This site on the DUF302 domain-containing protein poses a problem of mixed chemistry. Aspartate and glutamate carboxylates, which are costly to strip of water without polar partners, lie beside an exposed strand backbone and small hydrophobic patches. A binder has to accommodate them all at once.

Target sequence: MQRFLTILTAFLFLSGAAQALEPREGWVIHDTDKGFDALVEAVREAVKTAPIAIVTQASASDGARGQGITIPGNRIFGLYRNDYARRMLAASVAAGIEAPIRLYVTEDSDGTATLSYKTPTAVFTPYFDEGGDDLRALASELDDVFKTVAETAIAE

Starting nanobody sequence: QVQLQESGGGLVQAGGSLTLSCAVSGLTFSTRRMGWFRQAPGKEREFVAAIKRSGDYTYYTDSVKGRFTISRDNAKNTVFLQMNSLKPEDTAVYYCAATGIISSNDPSSRRGYDYWGQGTQVTVSS

Predicted structure:
């Protein structure tokens, strides 16, 4: 009896927080018609044809499931390519803390999923004073790479 | 260059029907959530209906459920609002809206829509 009530309470609290994606400056947010697992797989497929790779992943929902706790789907993908990283570091060593830049997949309450990310320009903005035009140019190029990956992943 | 052009508004008797259309150009229509909002004189613009890109997920404000149907034709870059059983309180300017790059996961939030049409007047007489 108490185990059931505890699980229900935890689910309601976490579910509410995971669903709140308000518009934010520097973010791209695509609510899709895909379910969570389908959108995760669509991101993996989209990256295969992109000039960038997935090098990190983390999933709060997979971690929770391994502990017997259910929360809405949640996954990040870190995107990286070594020559992009070397250009970034040549312009600003401090900007290196931001790599790999991430794509974010979240499950919505209606059974669909959302793909979101902070644009590379938004991510690198705090470093533009030291990184100069070289960092701005890299950020702009990466904006286009992320835009293409995202649009491919959300397409039918 | 993004353009949303509503049509199909007019004067109709209570209990009647109208179909609104919105033709969209200058953006990739098939990737956008589309919405209809309305504004009566002296009131704030309010959410009416939304439809996600595939057409399979639709959302309605409570006062229009069962009477209004939103649909889309991605081949024609057009979204529609079929309005049945019209009431005098449905009288408003109806606006078509499309999501942009910065949006939200709440189909009813005006903040998630970057592109808006000029509106079409719907007047429902007693």
């Amino acid at each position: 009896m108490q185990r059931f009530l505890t699980i229900l309470t935890a689910f309601l609290f976490l579910s509410g927080a995971a669903q709140a994606l308000e518009p934010r400056e520097g973010w791209v947010i695509h609510d899709t018609d895909k379910g969570f697992d389908a959108l995760v797989e669509a991101v993996r497929e989209a990256v295969k044809t992109a000039p960038i790779a997935i090098v990190t992943q983390a999933s709060a929902s997979d971690g929770a499931r391994g502990q017997g706790i259910t929360i809405p789907g949640n996954r990040i993908f870190g995107l990286y390519r070594n020559d992009y990283a070397r250009r970034m570091l040549a312009a600003s060593v401090a900007a290196g803390i931001e790599a790999p830049i991430r794509l974010y997949v979240t499950e919505d309450s209606d059974g669909t999923a959302t793909l979101s990310y902070k644009t590379p320009t938004a991510v690198f903005t705090p470093y533009f004073d030291e990184g100069g035009d070289d960092l701005r140019a890299l950020a702009s190029e990466l904006d286009d790479v992320f835009k293409t990956v995202a649009e491919t992943a959300i397409a039918e | 260059q993004v353009q949303l052009q509503e049509s199909g508004g007019g004067l109709v008797q209570a209990g009647g029907s109208l179909t609104l259309s919105c033709a969209v150009s200058g953006l990739t229509f098939s990737t956008r959530r589309m919405g209809w909002f309305r504004q009566a004189p002296g009131k704030e613009r309010e959410f009416v209906a939304a439809i996600k890109r595939s057409g399979d997920y639709t959302y309605y404000t409570d006062s229009v459920k069962g009477r209004f149907t939103i649909s889309r034709d991605n081949a024609k870059n057009t979204v529609f609002l079929q309005m049945n059983s019209l009431k005098p309180e449905d009288t408003a300017v109806y606006y078509c809206a499309a999501t942009g790059i910065i949006s939200s996961n709440d189909p009813s939030s005006r903040r998630g829509y970057d592109y808006w049409g000029q509106g079409t007047q719907v007047t429902v007489s007693s």

The structures and the direction of every change in binding came from computation, with no measurement to confirm them.

In the starting model, CDR1 and CDR2 faced the target's acidic D31, D33 and D110, while CDR3 lay along the target's strand at I29 and its loop from L21 to P23. Each step edited the template, meaning the best design so far. Residues belong to the binder unless marked as the target's.

## Step 1: S54D/G55Q

The CDR2 edits S54D/G55Q were predicted to weaken binding. S54 had hydrogen-bonded to target D33 through both backbone and side chain, while G55 only grazed it. The variant could not be placed reliably. Repulsion between neighbouring carboxylates is a plausible cause, although losing the flexible glycine may also have mattered.

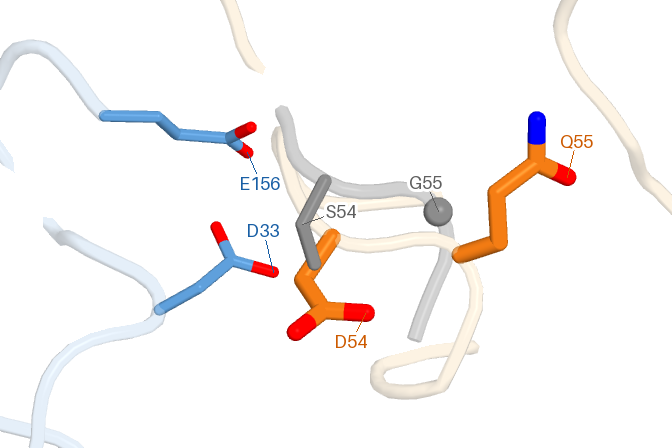
S54D/G55Q laid onto the template's pose, with old side chains gray, new ones orange and target D33 and E156 blue. In every panel, a dashed line is a polar contact in that particular model; some don't hold up in repeat predictions, and the text doesn't count them.

## Step 2: S104V

S104V, in CDR3, weakened predicted binding. Serine had rested against target P23, and the valine variant had no dependable pose. Valine might seem a natural partner for a proline ring, but its branching or its lack of a hydroxyl may have suited the loop poorly.

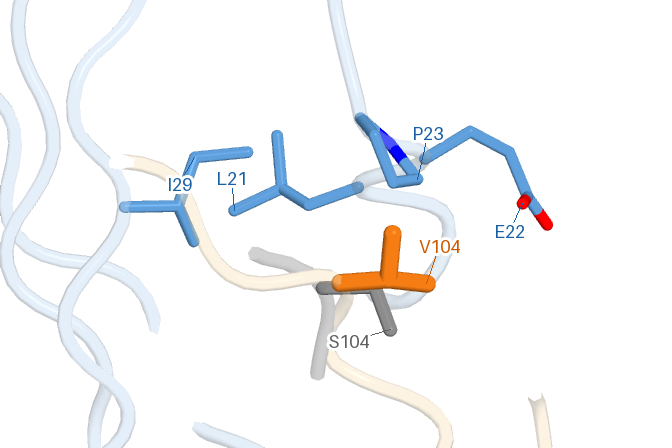
S104V overlaid on the template's pose, near target L21, E22 and P23.

## Step 3: R53L

With R53L in CDR2, binding was expected to weaken. Arginine had hydrogen-bonded to the backbone of target D31 and leaned on target I154, while its own backbone bonded to target D33. No convincing pose emerged, perhaps because leucine offers hydrophobic surface but neither a side-chain donor nor a positive charge.

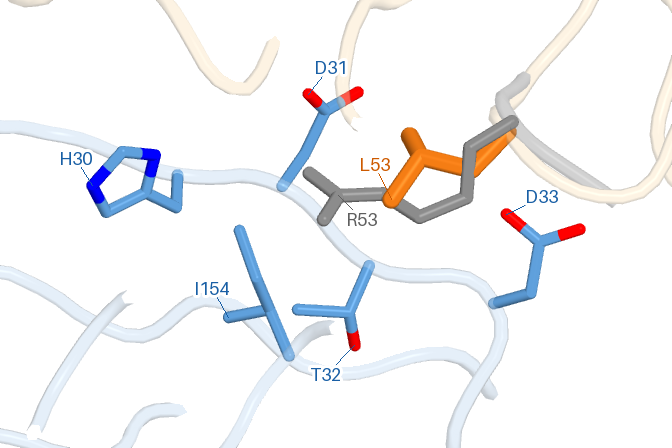
R53L beside target D31, D33 and I154.

## Step 4: R33V/S104D

R33V/S104D, spanning CDR1 and CDR3, was computed to weaken binding. The first edit removed a salt bridge to target D31, and the second put a carboxylate at the contact with target P23, near target E22. Both made the binder more negative against an acidic surface, and either could explain the uncertain pose.

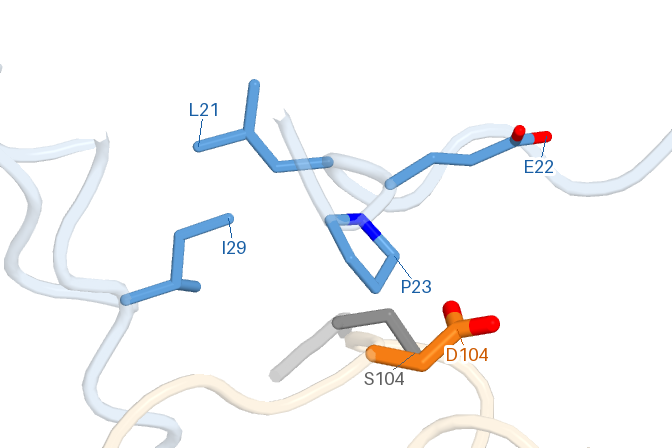
S104D beside target L21, E22 and P23.

## Step 5: Y57S

Modelled binding weakened with Y57S in CDR2. The tyrosine had lain against target D33 and T112, and the serine variant found no well-defined position on the target. This suggested that, in this template, the ring helped to seat the loop.

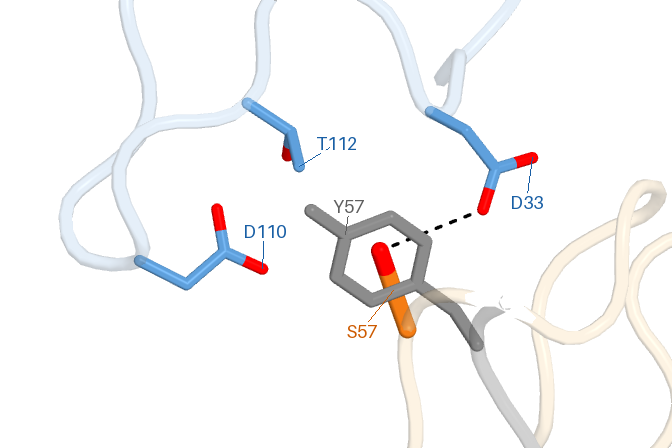
Y57S with target D33, D110 and T112.

## Step 6: K52R/R111M

The pair K52R/R111M was predicted to weaken binding. In CDR2, K52 had formed a salt bridge to target D110 and hydrogen bonds to target T112 and the target T32 backbone. In CDR3, R111 had paired with target E22. The bulkier arginine may have disturbed the lysine's network, and methionine cannot form a salt bridge, but no trustworthy pose was available to check either idea.

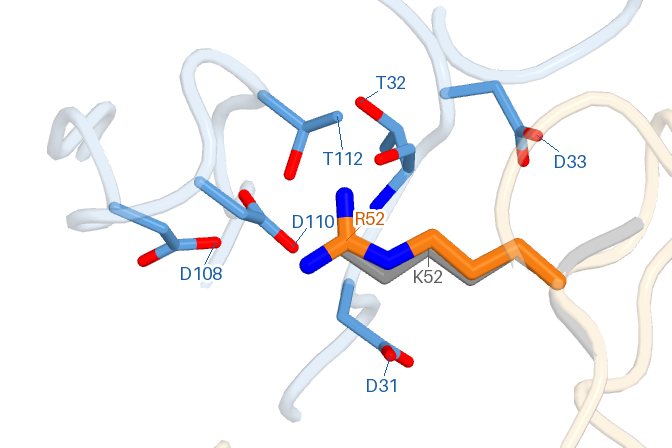
K52R laid onto the template's pose among target T32, D110 and T112.

## Step 7: G55R/S104V

G55R/S104V weakened computed binding, so the starting design remained the template. Glycine had scarcely reached target D33, serine had met target P23, and the variant's placement was uncertain. Since S104V had been unfavourable alone, the result showed only that an added positive charge in CDR2 did not rescue it.

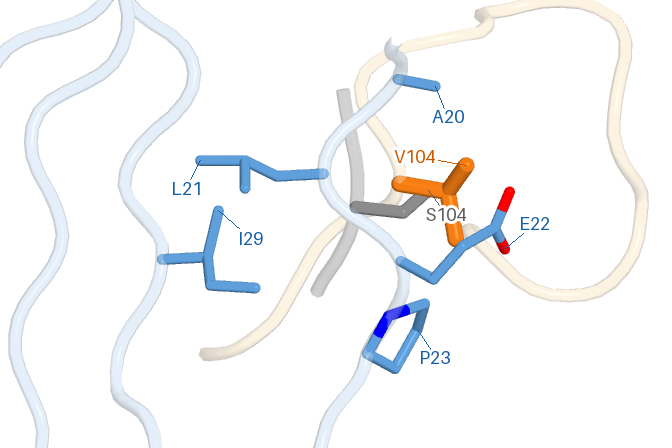
S104V near target A20, L21, E22 and P23.

## Step 8: T31M

T31M, in CDR1, was predicted to strengthen binding and was carried forward. Threonine had only brushed target I154, whereas methionine packed against this helix residue. Its longer, flexible side chain probably reached hydrophobic surface that threonine could not cover. Elsewhere, S104 gained contact with target E22.

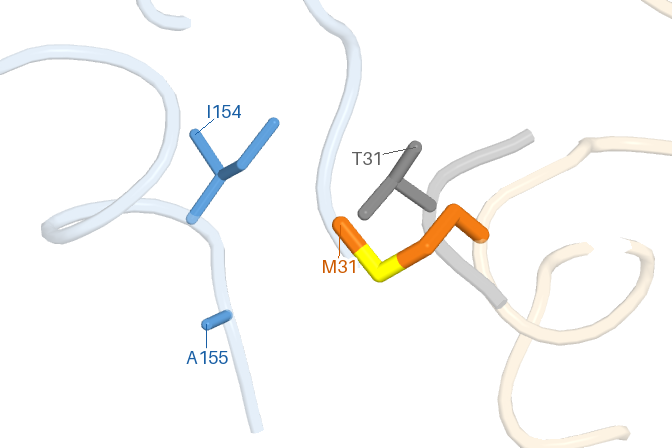
T31M beside target I154 and A155.

## Step 9: I102S/R111K

Predicted binding strengthened greatly with the CDR3 edits I102S/R111K, and both joined the template. I102 had pressed on target P23, while serine only skimmed target P23, W27 and I29. Lysine kept the arginine's packing on target P23 but lost its hydrogen bond to that backbone, and R53 lost contact with target E156. These contacts did not explain the gain. A smaller residue at 102 may have let the loop settle, but neither edit was tested alone.

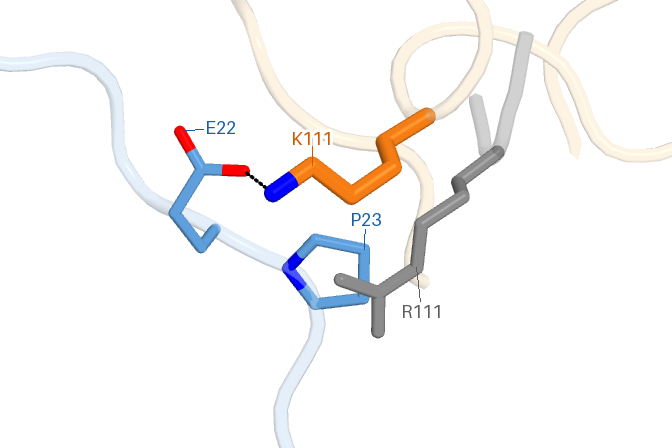
R111K beside target E22 and P23.

## Step 10: G100N

G100N, in CDR3, was expected to weaken binding severely. Glycine had made only marginal contact with target I29, yet replacing it left no reliable pose. Its value was probably structural, since glycine fits tight spaces and allows backbone angles that most residues resist.

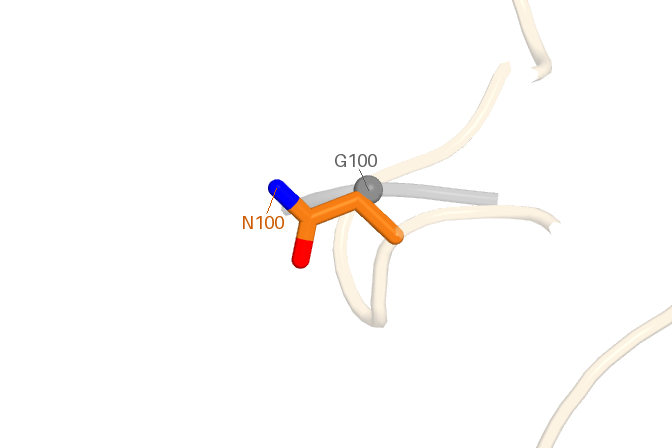
G100N, with no target residue near enough to be drawn.

## Step 11: S102M

S102M sharply weakened modelled binding. The serine's light contacts with target P23, W27 and I29 gave way to methionine packing on target R24. The new contact evidently did not compensate, which fitted the idea that this part of CDR3 sat best with a small side chain.

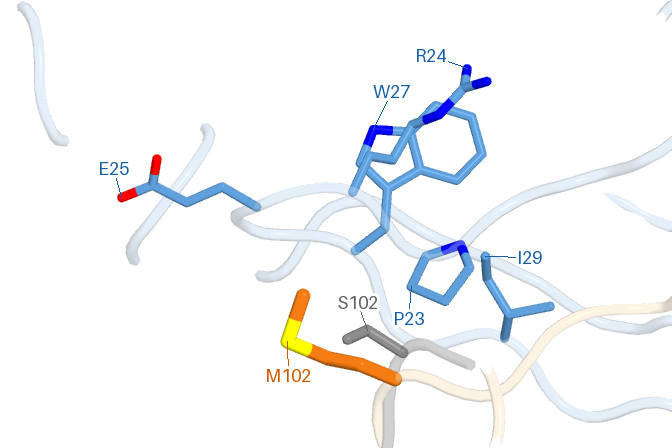
S102M among target P23, R24, W27 and I29.

## Step 12: Y57F/S103T

Y57F/S103T left predicted binding about the same and was not kept. Phenylalanine preserved the packing on target D33 and T112, so those contacts did not need the tyrosine hydroxyl. In CDR3, T103 formed a backbone hydrogen bond with target I29, which serine had hardly touched, while M31 lost contact with target E151.

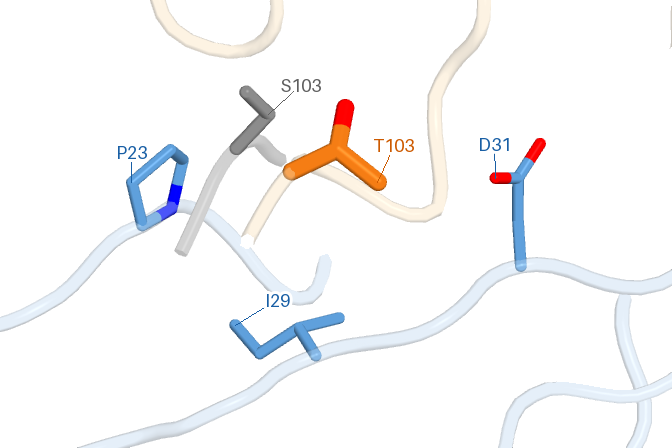
S103T near target P23, I29 and D31.

## Step 13: Y59L/I101Y

Y59L/I101Y was computed to weaken binding substantially. In CDR2, leucine gave up the tyrosine's hydrogen bond and packing with target D110, and K52 lost its bond to the target T32 backbone. In CDR3, Y101 kept the backbone pairing with target I29 but traded packing on target V28 for contact with target H30 and a hydrogen bond to target E151. Either the eroded polar network or the larger side chain at 101 could have been responsible.

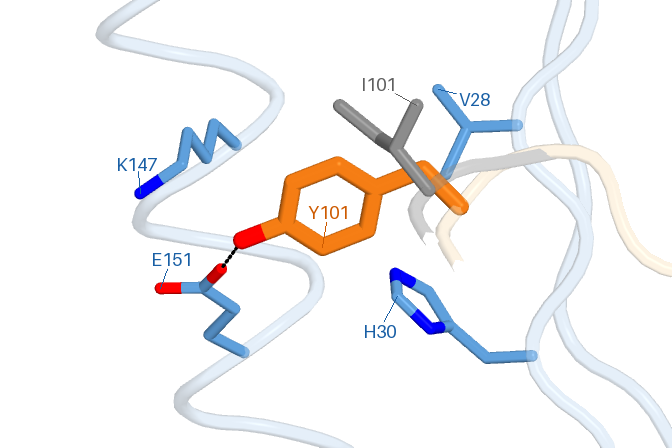
I101Y with target V28, H30 and E151.

## Step 14: Y57S

Y57S, now made on the updated template, was predicted to leave binding essentially unchanged and was not adopted. Serine replaced the ring's packing on target D33 and T112 with backbone and side-chain hydrogen bonds to that aspartate. The contrast with step 5 suggested that the intervening edits had made the pose less dependent on the ring.

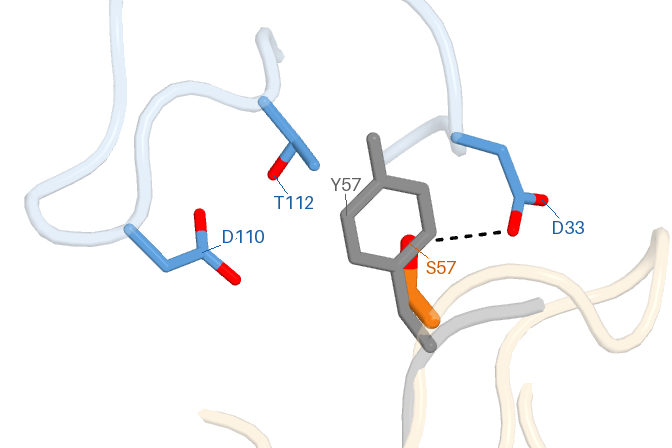
Y57S beside target D33, D110 and T112.

## Step 15: S102R/S103T

With S102R/S103T, expected binding weakened greatly. Arginine lay against target W27 and threonine against target I29, where both serines had made only glancing contact. S103T had been tolerated alongside Y57F, and methionine at 102 had been costly alone, so bulk at 102 was the likelier cause.

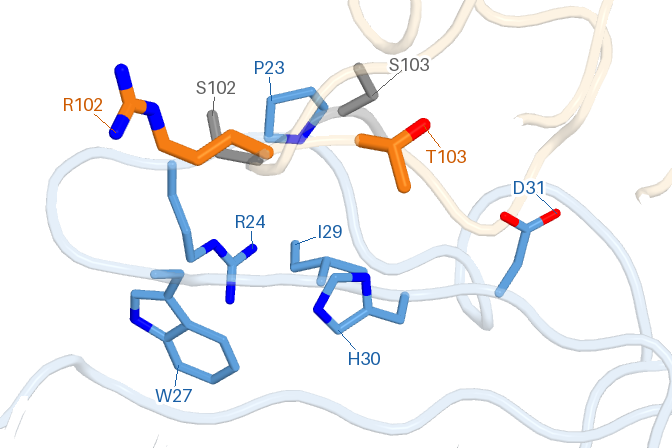
S102R/S103T near target P23, W27 and I29.

## Step 16: D56V/Y57F

The CDR2 edits D56V/Y57F were predicted to strengthen binding and entered the template. The contacts offered no clear reason: residue 56 still only grazed target D33, and the ring still covered target D33 and T112. Removing a negative charge near an acidic patch may have helped, which would fit the neutral result for Y57F/S103T, but D56V was never isolated.

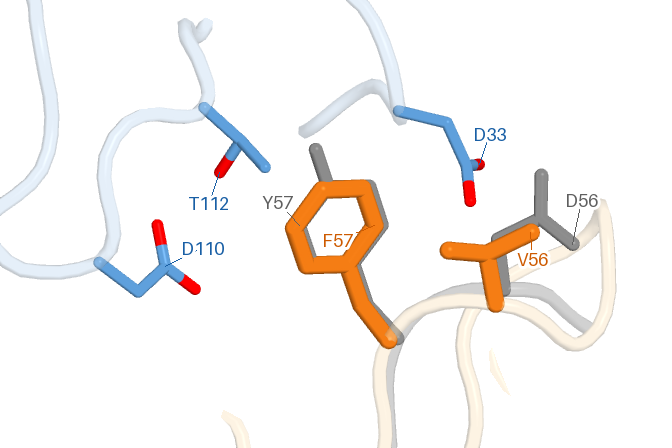
D56V/Y57F with target D33, D110 and T112.

## Step 17: S104R

S104R weakened computed binding by a wide margin. Arginine gained a salt bridge to target E22 and stayed against target P23, but lost the serine's hydrogen bond to the target L21 backbone. N105 also lost its bonds to that backbone, and backbone pairing with target I29 moved from I101 to S103. The salt bridge apparently came at the price of rearranging CDR3.

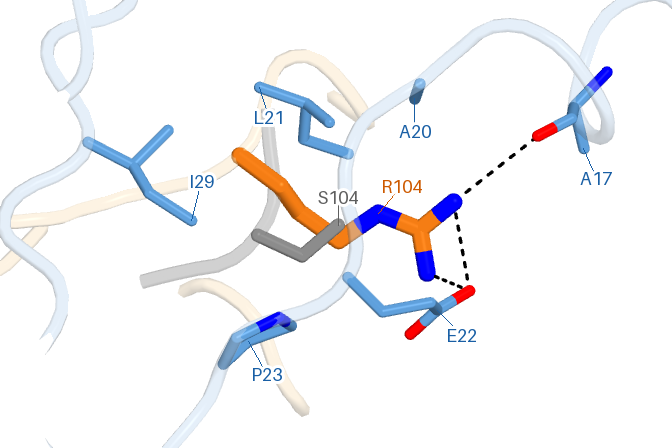
S104R among target L21, E22, P23 and I29.

## Step 18: N105F/K111S

N105F/K111S, in CDR3, was predicted to weaken binding greatly and was discarded. Asparagine had hydrogen-bonded to target L21, D108 and T114, whereas phenylalanine merely packed against target A20, D108 and D110. S111 lost the lysine's contact with target P23. The pose shifted, and pairing with target I29 again passed from I101 to S103. Losing the asparagine's network was a plausible cause, though K111S may have contributed.

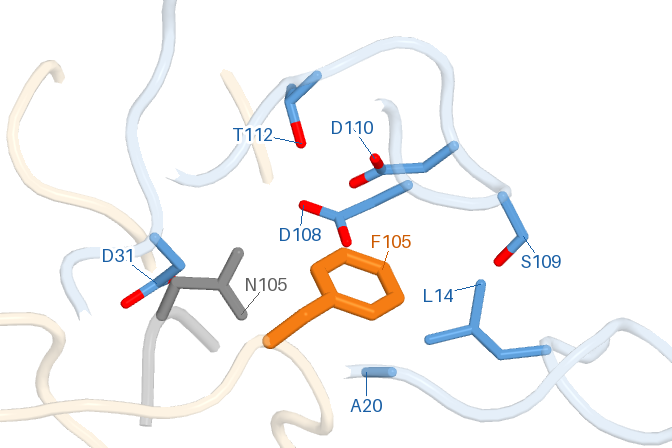
N105F near target A20, D108 and D110.

The best design overall was the template from step 16, carrying T31M/D56V/Y57F/I102S/R111K. It was predicted to bind far more strongly than the starting nanobody, and its interface was modelled with confidence.

Final sequence: QVQLQESGGGLVQAGGSLTLSCAVSGLTFSMRRMGWFRQAPGKEREFVAAIKRSGVFTYYTDSVKGRFTISRDNAKNTVFLQMNSLKPEDTAVYYCAATGISSSNDPSSRKGYDYWGQGTQVTVSS

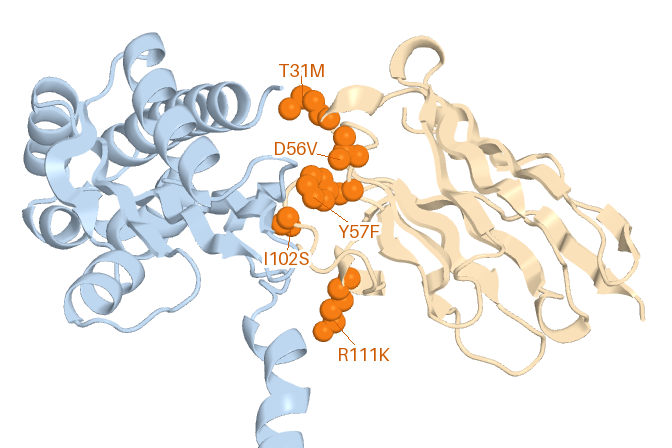
The final complex, with the target pale blue, the binder pale orange and side chains that differ from the start as orange spheres.

Against the target's acidic D31, D33 and D110, the predictions favored keeping the positive charges and hydrogen-bond donors of R33, K52, R53, S54 and Y59. Around them, they favored a long hydrophobic side chain at 31 to reach target I154, and an uncharged residue at 56 together with phenylalanine at 57, although the need for a ring depended on the template.

In CDR3, the predictions favored glycine at 100, backbone pairing between I101 and target I29, small serines at 102 and 104, an asparagine at 105 linking target L21, D108 and T114, and a lysine at 111 resting on target P23. They argued against adding carboxylates near the acidic surface, replacing hydrogen-bonding anchors with hydrophobic residues, and enlarging 100, 102 or 104, even where a larger side chain offered a new contact.